Mutating a nanobody against a Providencia DUF4180 protein

The target is a DUF4180 domain-containing protein from Providencia, possibly one domain of it: MNYQIVTINESPTLIFQNLPTQINDLLNLVMDASLTEGIKTIALPVDELAPAFFTLSSGYAGELLQKLTNYAIHTLIIGDIEHVKKQSKPFNDFVLEANKGHSINFINML

The starting nanobody, numbered sequentially along its chain, is: DVQLQESGGGLVQAGGSLRLSCAASGSILSFNIVGWWRQAPGKEREFVARILNGEDTKLADSVKGRFTISIDSAENTLALQMNRLKPEDTAVYYCFAHRDNVYWGQGTQVTVSS

Structure prediction before any mutation:
């Protein structure tokens, strides 16, 4: 089982686990669940994301999150990212910009 | 760019059957997810059925036992066989597909009269 449905602040949310590392497999997992459950808020655990997600120049995070946003999915990235933010100014800046909006939010815990 | 075109909608009496088809401009088997959503007047779109990776089928609870989803690879179409139709099945039915993006058809009207 790759997800649970939990209501958070009166909004049903797909909380994913056992994430595939390949971006297309992750997109397929998320989109299958979102389309079949009719739920557009998801949570991805940060410690299961592929390492390329945290290297912005890889394009992984940009492609993943842009497609999820284009699909009108609100994406929560959950978990402790302080180490990554300290090691990468570009990633820290990306997190700060994302958190100003409503499409992608990095949060420590639900 | 991918184009999806639905056909087979129409007016049918309750208890009747309709078969919807969705033609794709590329190979239907190239998509990871293909399926059907519907939208009744004044309601949000709702999931009807999908095929994952060409073989794993799922139907909404409201249509299980009445609807069947299939791929016709020879005609390169996705089909929805709708049996024992009810007035609450009245909606615009949209074909969708996912591969590198999500693609939607323009929709086909299904109207079930009592």
């Amino acid at each position: 089982m790759n997800y649970q449905i939990v209501t958070i602040n009166e909004s049903p949310t797909l909380i994913f686990q056992n994430l595939p590392t390949q971006i297309n497999d992750l997109l397929n997992l998320v989109m299958d669940a979102s389309l079949t459950e009719g739920i557009k808020t998801i949570a991805l655990p940060v410690d299961e994301l592929a390492p390329a997600f945290f290297t912005l120049s890889s394009g992984y995070a940009g492609e993943l999150l842009q497609k999820l946003t284009n699909y009108a999915i609100h994406t929560l990235i959950i978990g402790d990212i302080e180490h990554v933010k300290k090691q990468s100014k570009p990633f820290n800046d990306f997190v700060l910009e994302a958190n100003k909006g409503h499409s992608i939010n990095f949060i420590n815990m639900l | 760019d991918v184009q999806l075109q639905e056909s087979g909608g129409g007016l049918v009496q309750a208890g009747g059957s309709l078969r919807l088809s969705c033609a794709a401009s590329g190979s239907i088997l190239s998509f990871n997810i293909v399926g059907w959503w519907r939208q009744a007047p004044g309601k949000e779109r709702e999931f009807v059925a999908r095929i994952l990776n060409g073989e794993d089928t799922k139907l909404a609870d409201s249509v299980k036992g009445r609807f069947t989803i299939s791929i016709d690879s020879a005609e390169n179409t996705l089909a929805l066989q709708m049996n024992r139709l009810k007035p609450e099945d009245t909606a615009v039915y949209y074909c969708f597909a996912h591969r590198d993006n999500v693609y939607w058809g323009q929709g086909t009207q299904v109207t079930v009269s009592s």

Every structure and every effect on binding described here comes from computation, not experiment.

Where does a variant with p.Asn32Ser and p.Val102Lys stand relative to the starting nanobody, our first reference?

Result: Behind it in predicted binding. In the reference, the binder's Asn32 in CDR1 hydrogen-bonds to target Asn28, and its Val102 in CDR3 rests against target Tyr71. The variant cannot be placed reliably on the target. Either the shorter serine or the charged lysine could be responsible, so neither is kept.

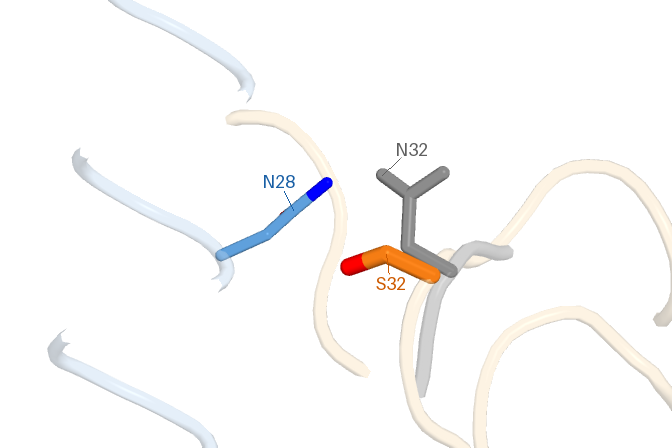
The p.Asn32Ser site near target Asn28, overlaid on the reference pose, with the old side chain gray, the new one orange and target residues blue. The close-ups each come from a single predicted structure, whose polar contacts are dashed; a bond that most other predictions lack is treated as absent in the text.

Could p.Asn101Phe weaken the interaction with the target?

Result: Unlikely; it is predicted to strengthen it, and this variant becomes the reference. In CDR3, Asn101 only grazes target Tyr71, and phenylalanine just brushes target Asn70 and Tyr71. Such faint contacts do not explain the gain, which comes despite the loss of a salt bridge between binder Lys58 and target Glu37.

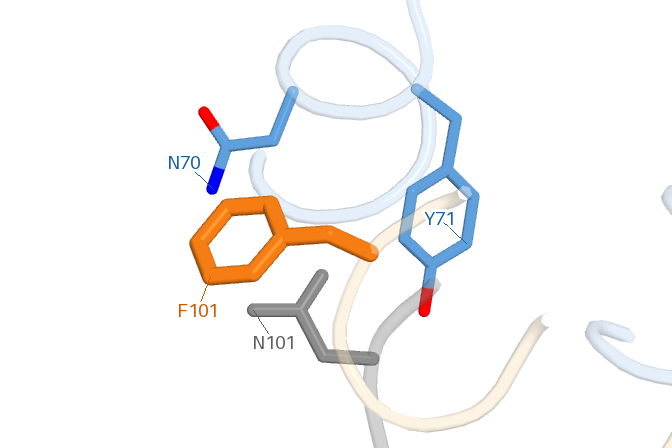
The p.Asn101Phe mutation with target Asn70 and Tyr71.

True or false: with p.Val102Leu, the binder no longer binds as well as the reference.

Result: False; it is predicted to bind about as well. Val102 now lies against target Leu35, and the longer leucine reaches Tyr71 too. Binder Asn32 and Asp100 gain hydrogen bonds to target Asn28 and Tyr71, while binder Ile33 loses touch with Leu35. These changes may cancel out, and valine stays.

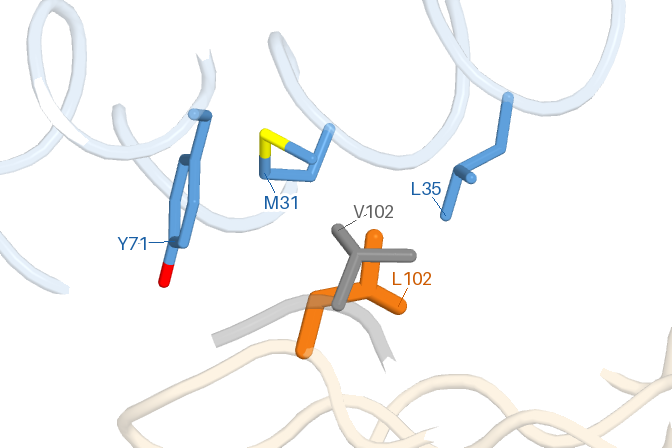
The p.Val102Leu mutation with target Met31, Leu35 and Tyr71.

Where does the p.Ile33Ala variant stand against the reference?

Result: Far behind in predicted binding. Ile33, in CDR1, sits against Met31, Asp32 and Leu35 on a target helix. With alanine, no dependable binding arrangement emerges. A lone methyl group probably cannot fill the space that isoleucine occupies.

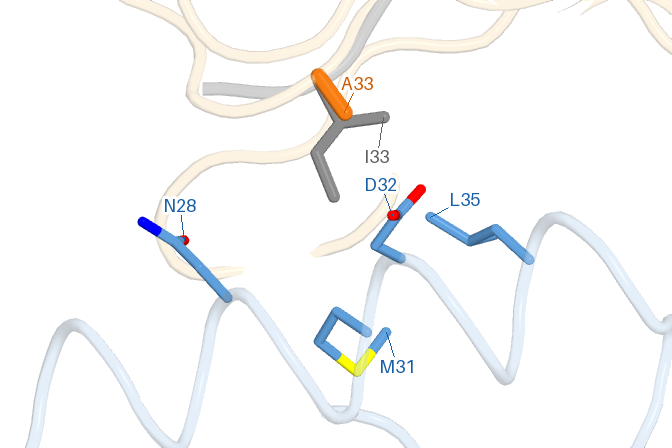
The p.Ile33Ala mutation overlaid on the reference pose, near target Met31, Asp32 and Leu35.

Could p.Lys58Gly weaken the interaction?

Result: Yes, the predicted weakening is large. Lys58, in CDR2, leans on target Thr36, and with glycine the binder's placement becomes uncertain. The salt bridge to Glu37 is already absent from the reference, so the likelier causes are lost packing or a more flexible backbone.

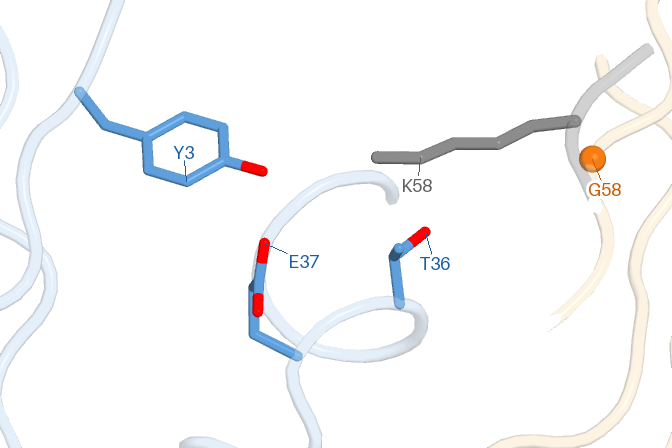
The p.Lys58Gly mutation with target Tyr3, Thr36 and Glu37.

True or false: with p.Ile33Glu, the binder no longer matches the reference.

Result: True; it is predicted to bind far less well. Isoleucine's fit against target Met31, Asp32 and Leu35 gives way to a complex that cannot be modelled with confidence. Glutamate would put a negative charge beside Asp32 and among nonpolar side chains, both plausibly unfavorable.

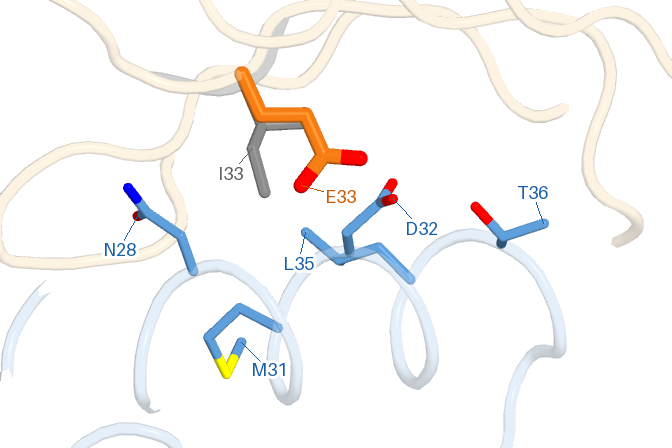
The p.Ile33Glu mutation overlaid on the reference pose, near target Met31, Asp32 and Leu35.

Where does p.Phe101Thr leave the binder relative to the reference?

Result: Level with it in predicted binding. Phenylalanine skims target Asn70 and Tyr71, whereas threonine makes no consistent contact. The earlier gain at this position therefore seems not to require an aromatic ring. The reference keeps Phe101.

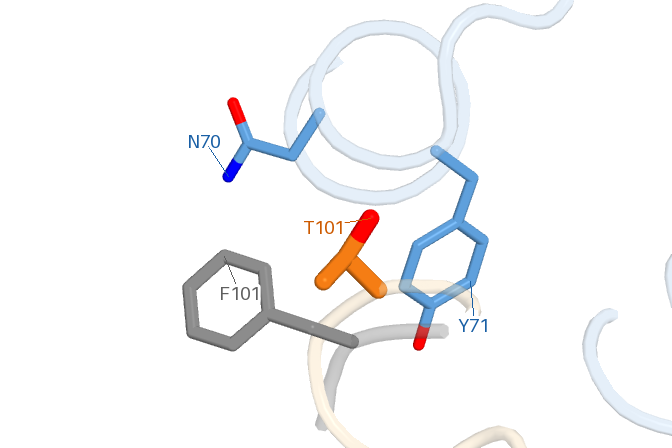
The p.Phe101Thr mutation with target Asn70 and Tyr71.

Could p.Arg50Tyr together with p.His98Ala weaken the interaction?

Result: Yes, a large loss is predicted. In the reference, Arg50 in CDR2 forms a salt bridge with target Asp32, while His98 in CDR3 nestles against target Met31 and Tyr71 and hydrogen-bonds to the latter. The variant has no trustworthy docked structure. It removes a charge and a ring together, so their costs cannot be separated.

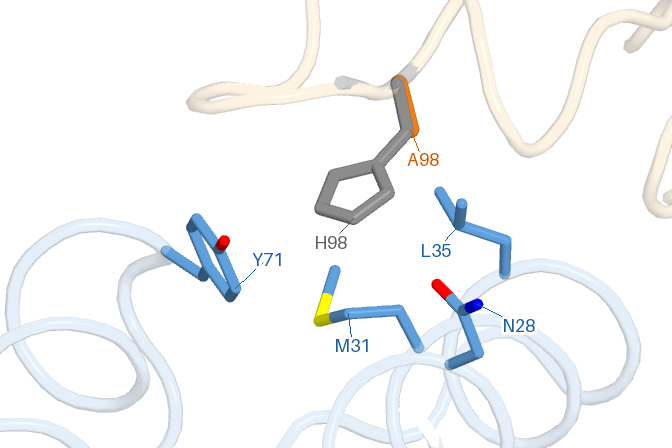
The p.His98Ala site overlaid on the reference pose, near target Met31, Leu35 and Tyr71.

True or false: with p.Phe96Gln, the binder falls short of the reference.

Result: True; predicted binding is much poorer. Phe96, at the base of CDR3, covers target Leu35, and the glutamine variant finds no convincing position on the target. A polar amide is probably a poor neighbor for that hydrophobic side chain.

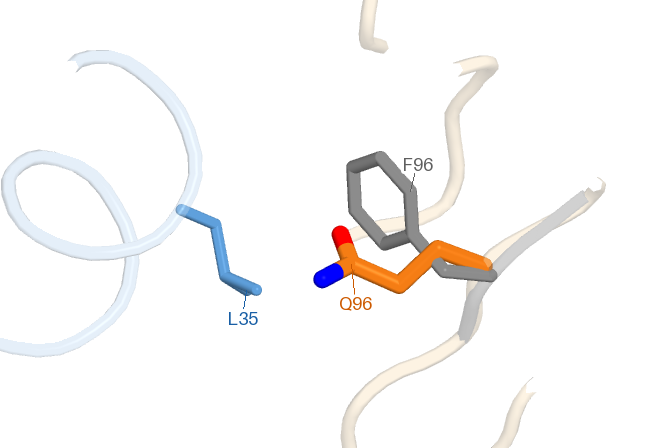
The p.Phe96Gln mutation overlaid on the reference pose, near target Leu35.

How does the p.His98Arg variant compare with the reference?

Result: It is predicted to fall far behind. Histidine fits against target Met31 and Tyr71, but with arginine the complex is too uncertain to assign contacts. Although arginine can donate hydrogen bonds, its length and charge may be ill suited to this largely nonpolar spot.

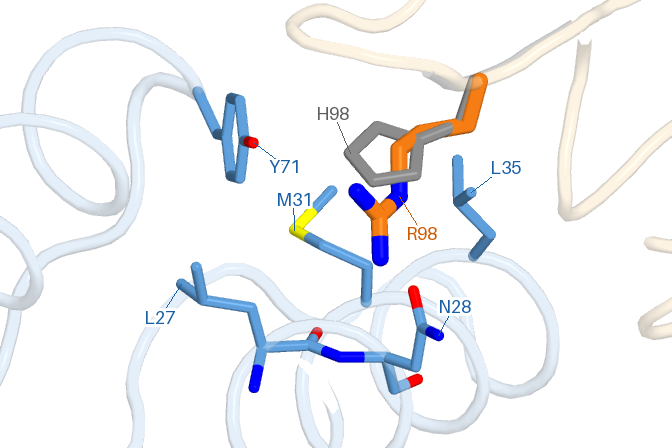
The p.His98Arg mutation overlaid on the reference pose, near target Met31, Leu35 and Tyr71.

Could p.Ile33Val weaken the interaction?

Result: Yes, it is predicted to weaken it. Valine, one carbon smaller, keeps target Leu35 but loses Met31 and Asp32, and the binder shifts. Its framework residues Trp37 and Arg45 now meet target Lys40, and its Phe47 moves from target Thr36 to Gly38. The Arg50 salt bridge to target Asp32 disappears, as does the Trp37 hydrogen bond to the Leu35 backbone. Isoleucine's full shape appears to hold the binder in register.

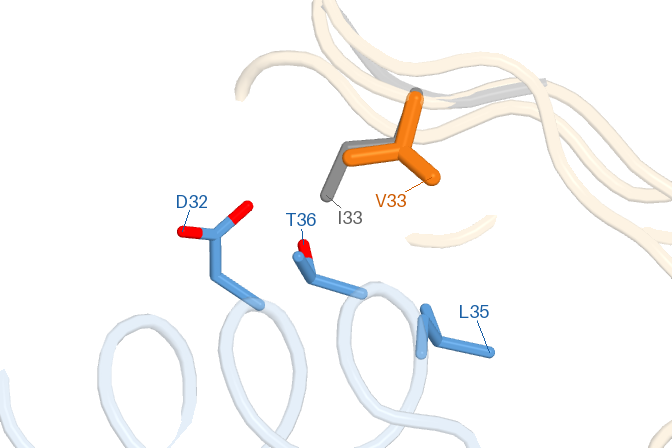
The p.Ile33Val mutation with target Asp32, Leu35 and Thr36, the old binder overlaid on the variant's pose.

True or false: with p.His98Phe, the binder no longer binds as well as the reference.

Result: False; it is predicted to bind better, and becomes the new reference. Phenylalanine keeps histidine's contacts with target Met31 and Tyr71 but cannot hydrogen-bond to Tyr71. Elsewhere, binder Asn32 gains a hydrogen bond to target Asn28. A flat, nonpolar ring seems to matter more here than histidine's polar bond.

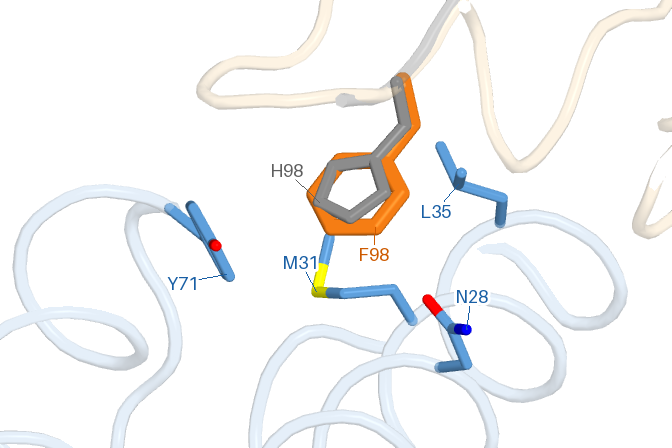
The p.His98Phe mutation with target Met31, Leu35 and Tyr71.

Where does a variant with p.Phe96Gly and p.Val102Leu stand?

Result: Ahead of the reference in predicted binding, so both mutations carry forward. Glycine gives up Phe96's contact with target Leu35, but Leu102 touches that residue as valine did, and framework Trp104 now joins it. Binder Asp100 gains a salt bridge to target Lys67, while Asn32 loses its hydrogen bond to target Asn28 and Trp37 its contact with target Gly38. Removing the ring may let neighbors close around Leu35 without introducing glutamine's polar group. Leucine alone was neutral in an earlier background, but glycine is never tested alone, so the credit belongs to the pair.

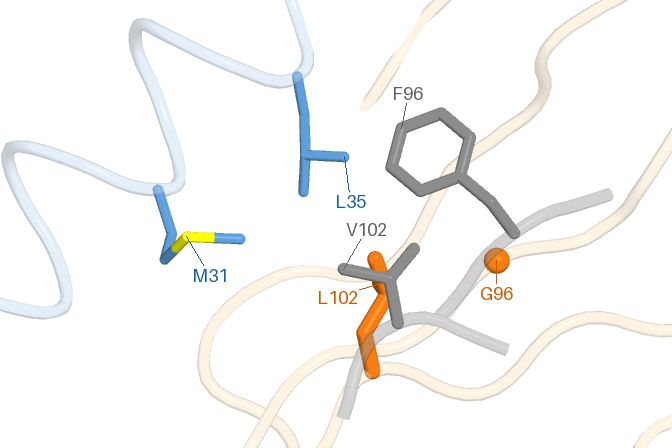
The p.Phe96Gly and p.Val102Leu mutations with target Met31 and Leu35.

Could p.Phe98Ile with p.Leu102Phe weaken the interaction?

Result: Yes, and the predicted loss is large. Ile98 keeps target Met31 and Tyr71 and adds Leu35, which Phe102 also still touches. Binder Asn32, Leu52 and Asn53 gain contacts with target Asn28. However, Asp100 loses its salt bridge to target Lys67 and its backbone hydrogen bond to Tyr71, and Trp104 leaves Leu35. The new contacts apparently cannot compensate, though either mutation could be at fault.

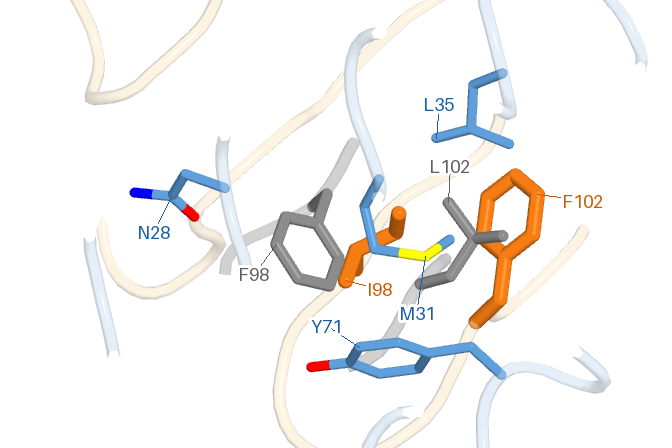
The p.Phe98Ile and p.Leu102Phe mutations with target Met31, Leu35 and Tyr71.

True or false: with p.Asn32Thr and p.Leu102Phe, the binder falls short of the reference.

Result: True; it is predicted to bind far less well. Thr32 touches target Asn28 as asparagine did, and Phe102 stays on target Leu35. Yet the Asp100 salt bridge and the Trp104 contact vanish again. Their recurring loss suggests that Phe102 crowds its neighbors, although no variant isolates it.

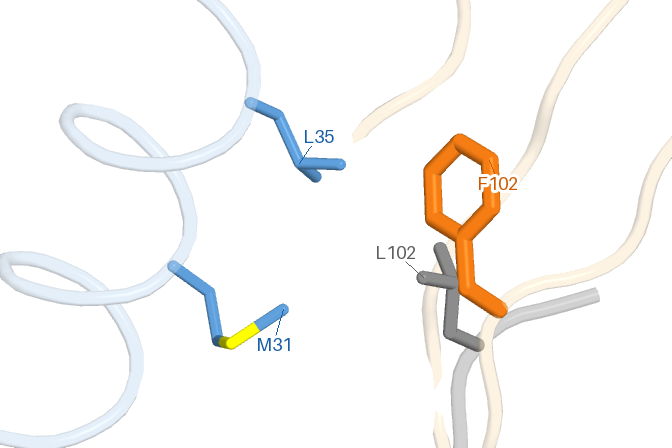
The p.Leu102Phe site with target Met31 and Leu35.

Where does the p.Leu102Pro variant stand against the reference?

Result: Behind it in predicted binding. Leucine lies on target Leu35, whereas proline touches Tyr71 instead. Proline probably leaves Leu35 less well covered, and its ring may also constrain the CDR3 backbone.

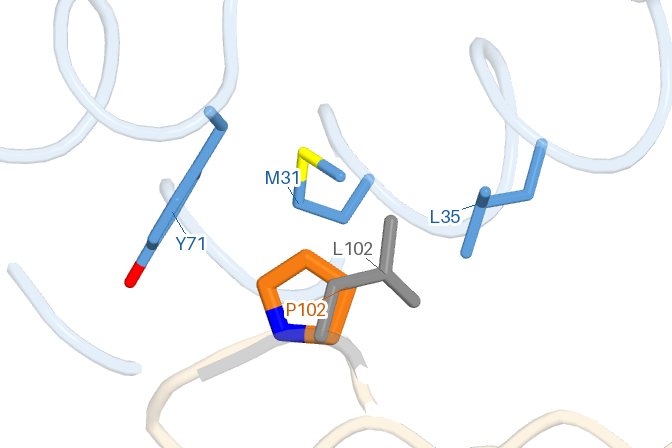
The p.Leu102Pro mutation with target Met31, Leu35 and Tyr71.

Could p.Leu52Trp weaken the interaction?

Result: Unlikely; predicted binding stays similar. Leu52, in CDR2, rests on target Asp32, and tryptophan extends that contact to Asn28. There seems to be room for the ring but little to gain from covering these polar residues. Leucine is retained.

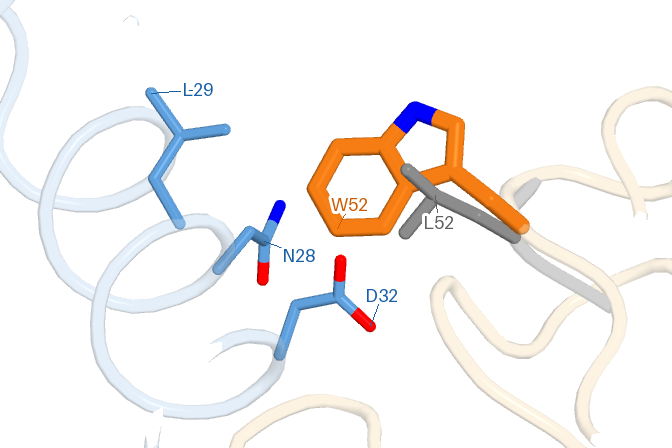
The p.Leu52Trp mutation with target Asn28, Leu29 and Asp32.

True or false: with p.Arg50Asn and p.Leu102Phe, the binder no longer matches the reference.

Result: True; predicted binding drops sharply. The reference pairs Arg50 with target Asp32 and Leu102 with target Leu35, but this variant yields no reliable complex. Neutral asparagine cannot form the salt bridge, and Phe102 is already suspect, so both may contribute.

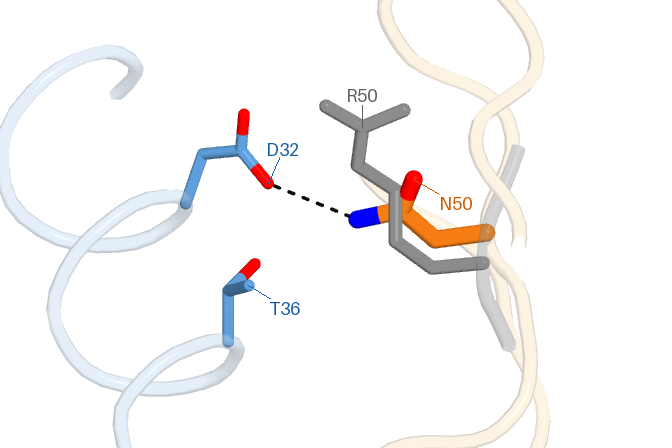
The p.Arg50Asn site with target Asp32 and Thr36.

Where does a variant with p.Asn32Gln and p.Arg50Asn stand?

Result: Far behind the reference in predicted binding. Gln32 preserves the contact with target Asn28, while Asn50 offers target Asp32 a hydrogen bond in place of a salt bridge. Binder Lys58 now pairs with Asp32 and engages target Thr36, without rescuing the variant. Losing arginine is the likelier cause, though a cost from glutamine cannot be excluded.

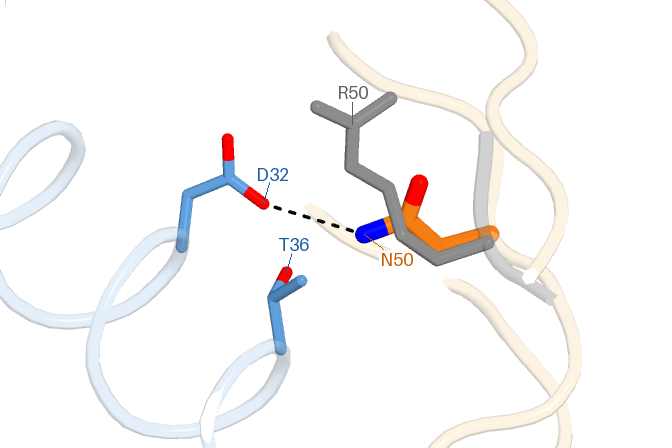
The p.Arg50Asn site in this variant, with target Asp32 and Thr36.

The best design overall carries p.Phe96Gly, p.His98Phe, p.Asn101Phe and p.Val102Leu. Its interface is modelled with confidence, and it is predicted to bind far better than the starting nanobody.

Its sequence is: DVQLQESGGGLVQAGGSLRLSCAASGSILSFNIVGWWRQAPGKEREFVARILNGEDTKLADSVKGRFTISIDSAENTLALQMNRLKPEDTAVYYCGAFRDFLYWGQGTQVTVSS

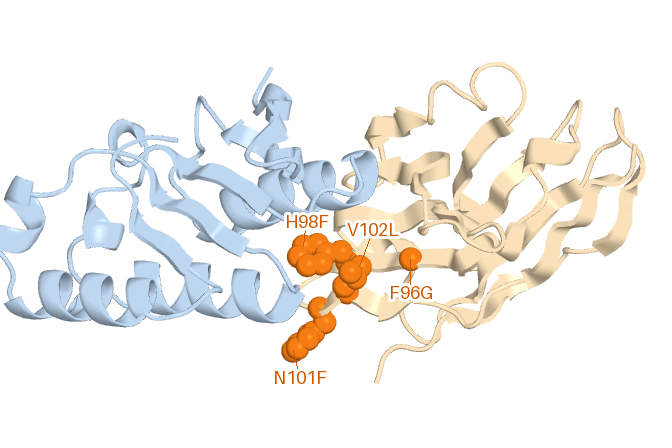
The final complex, with the target pale blue, the binder pale orange and side chains that differ from the start as orange spheres.

Against this target, the predictions favor well-fitted hydrophobic cover for the helical residues Met31, Leu35 and Tyr71. On the binder, that means isoleucine at 33, phenylalanine at 98, and leucine at 102 paired with glycine at 96. Framework Trp37 and Trp104 also meet target Leu35, and Phe47 meets Thr36, though none of these is mutated here.

The predictions also favor complementary charges, with binder Arg50 facing target Asp32 and binder Asp100 facing target Lys67. Every variant lacking Arg50 fares much worse, albeit always with a second mutation. Lys58 is worth keeping even without a steady contact in the final design, and no variant replacing Asn32 improves on it. Position 52 accepts leucine or tryptophan, and 101 phenylalanine or threonine.

The predictions disfavor smaller or acidic residues at 33, glycine at 58, glutamine at 96, arginine at 98, and proline or probably phenylalanine at 102. Added contacts alone are a poor guide, especially when they come at the expense of the salt bridges or the packing around target Leu35.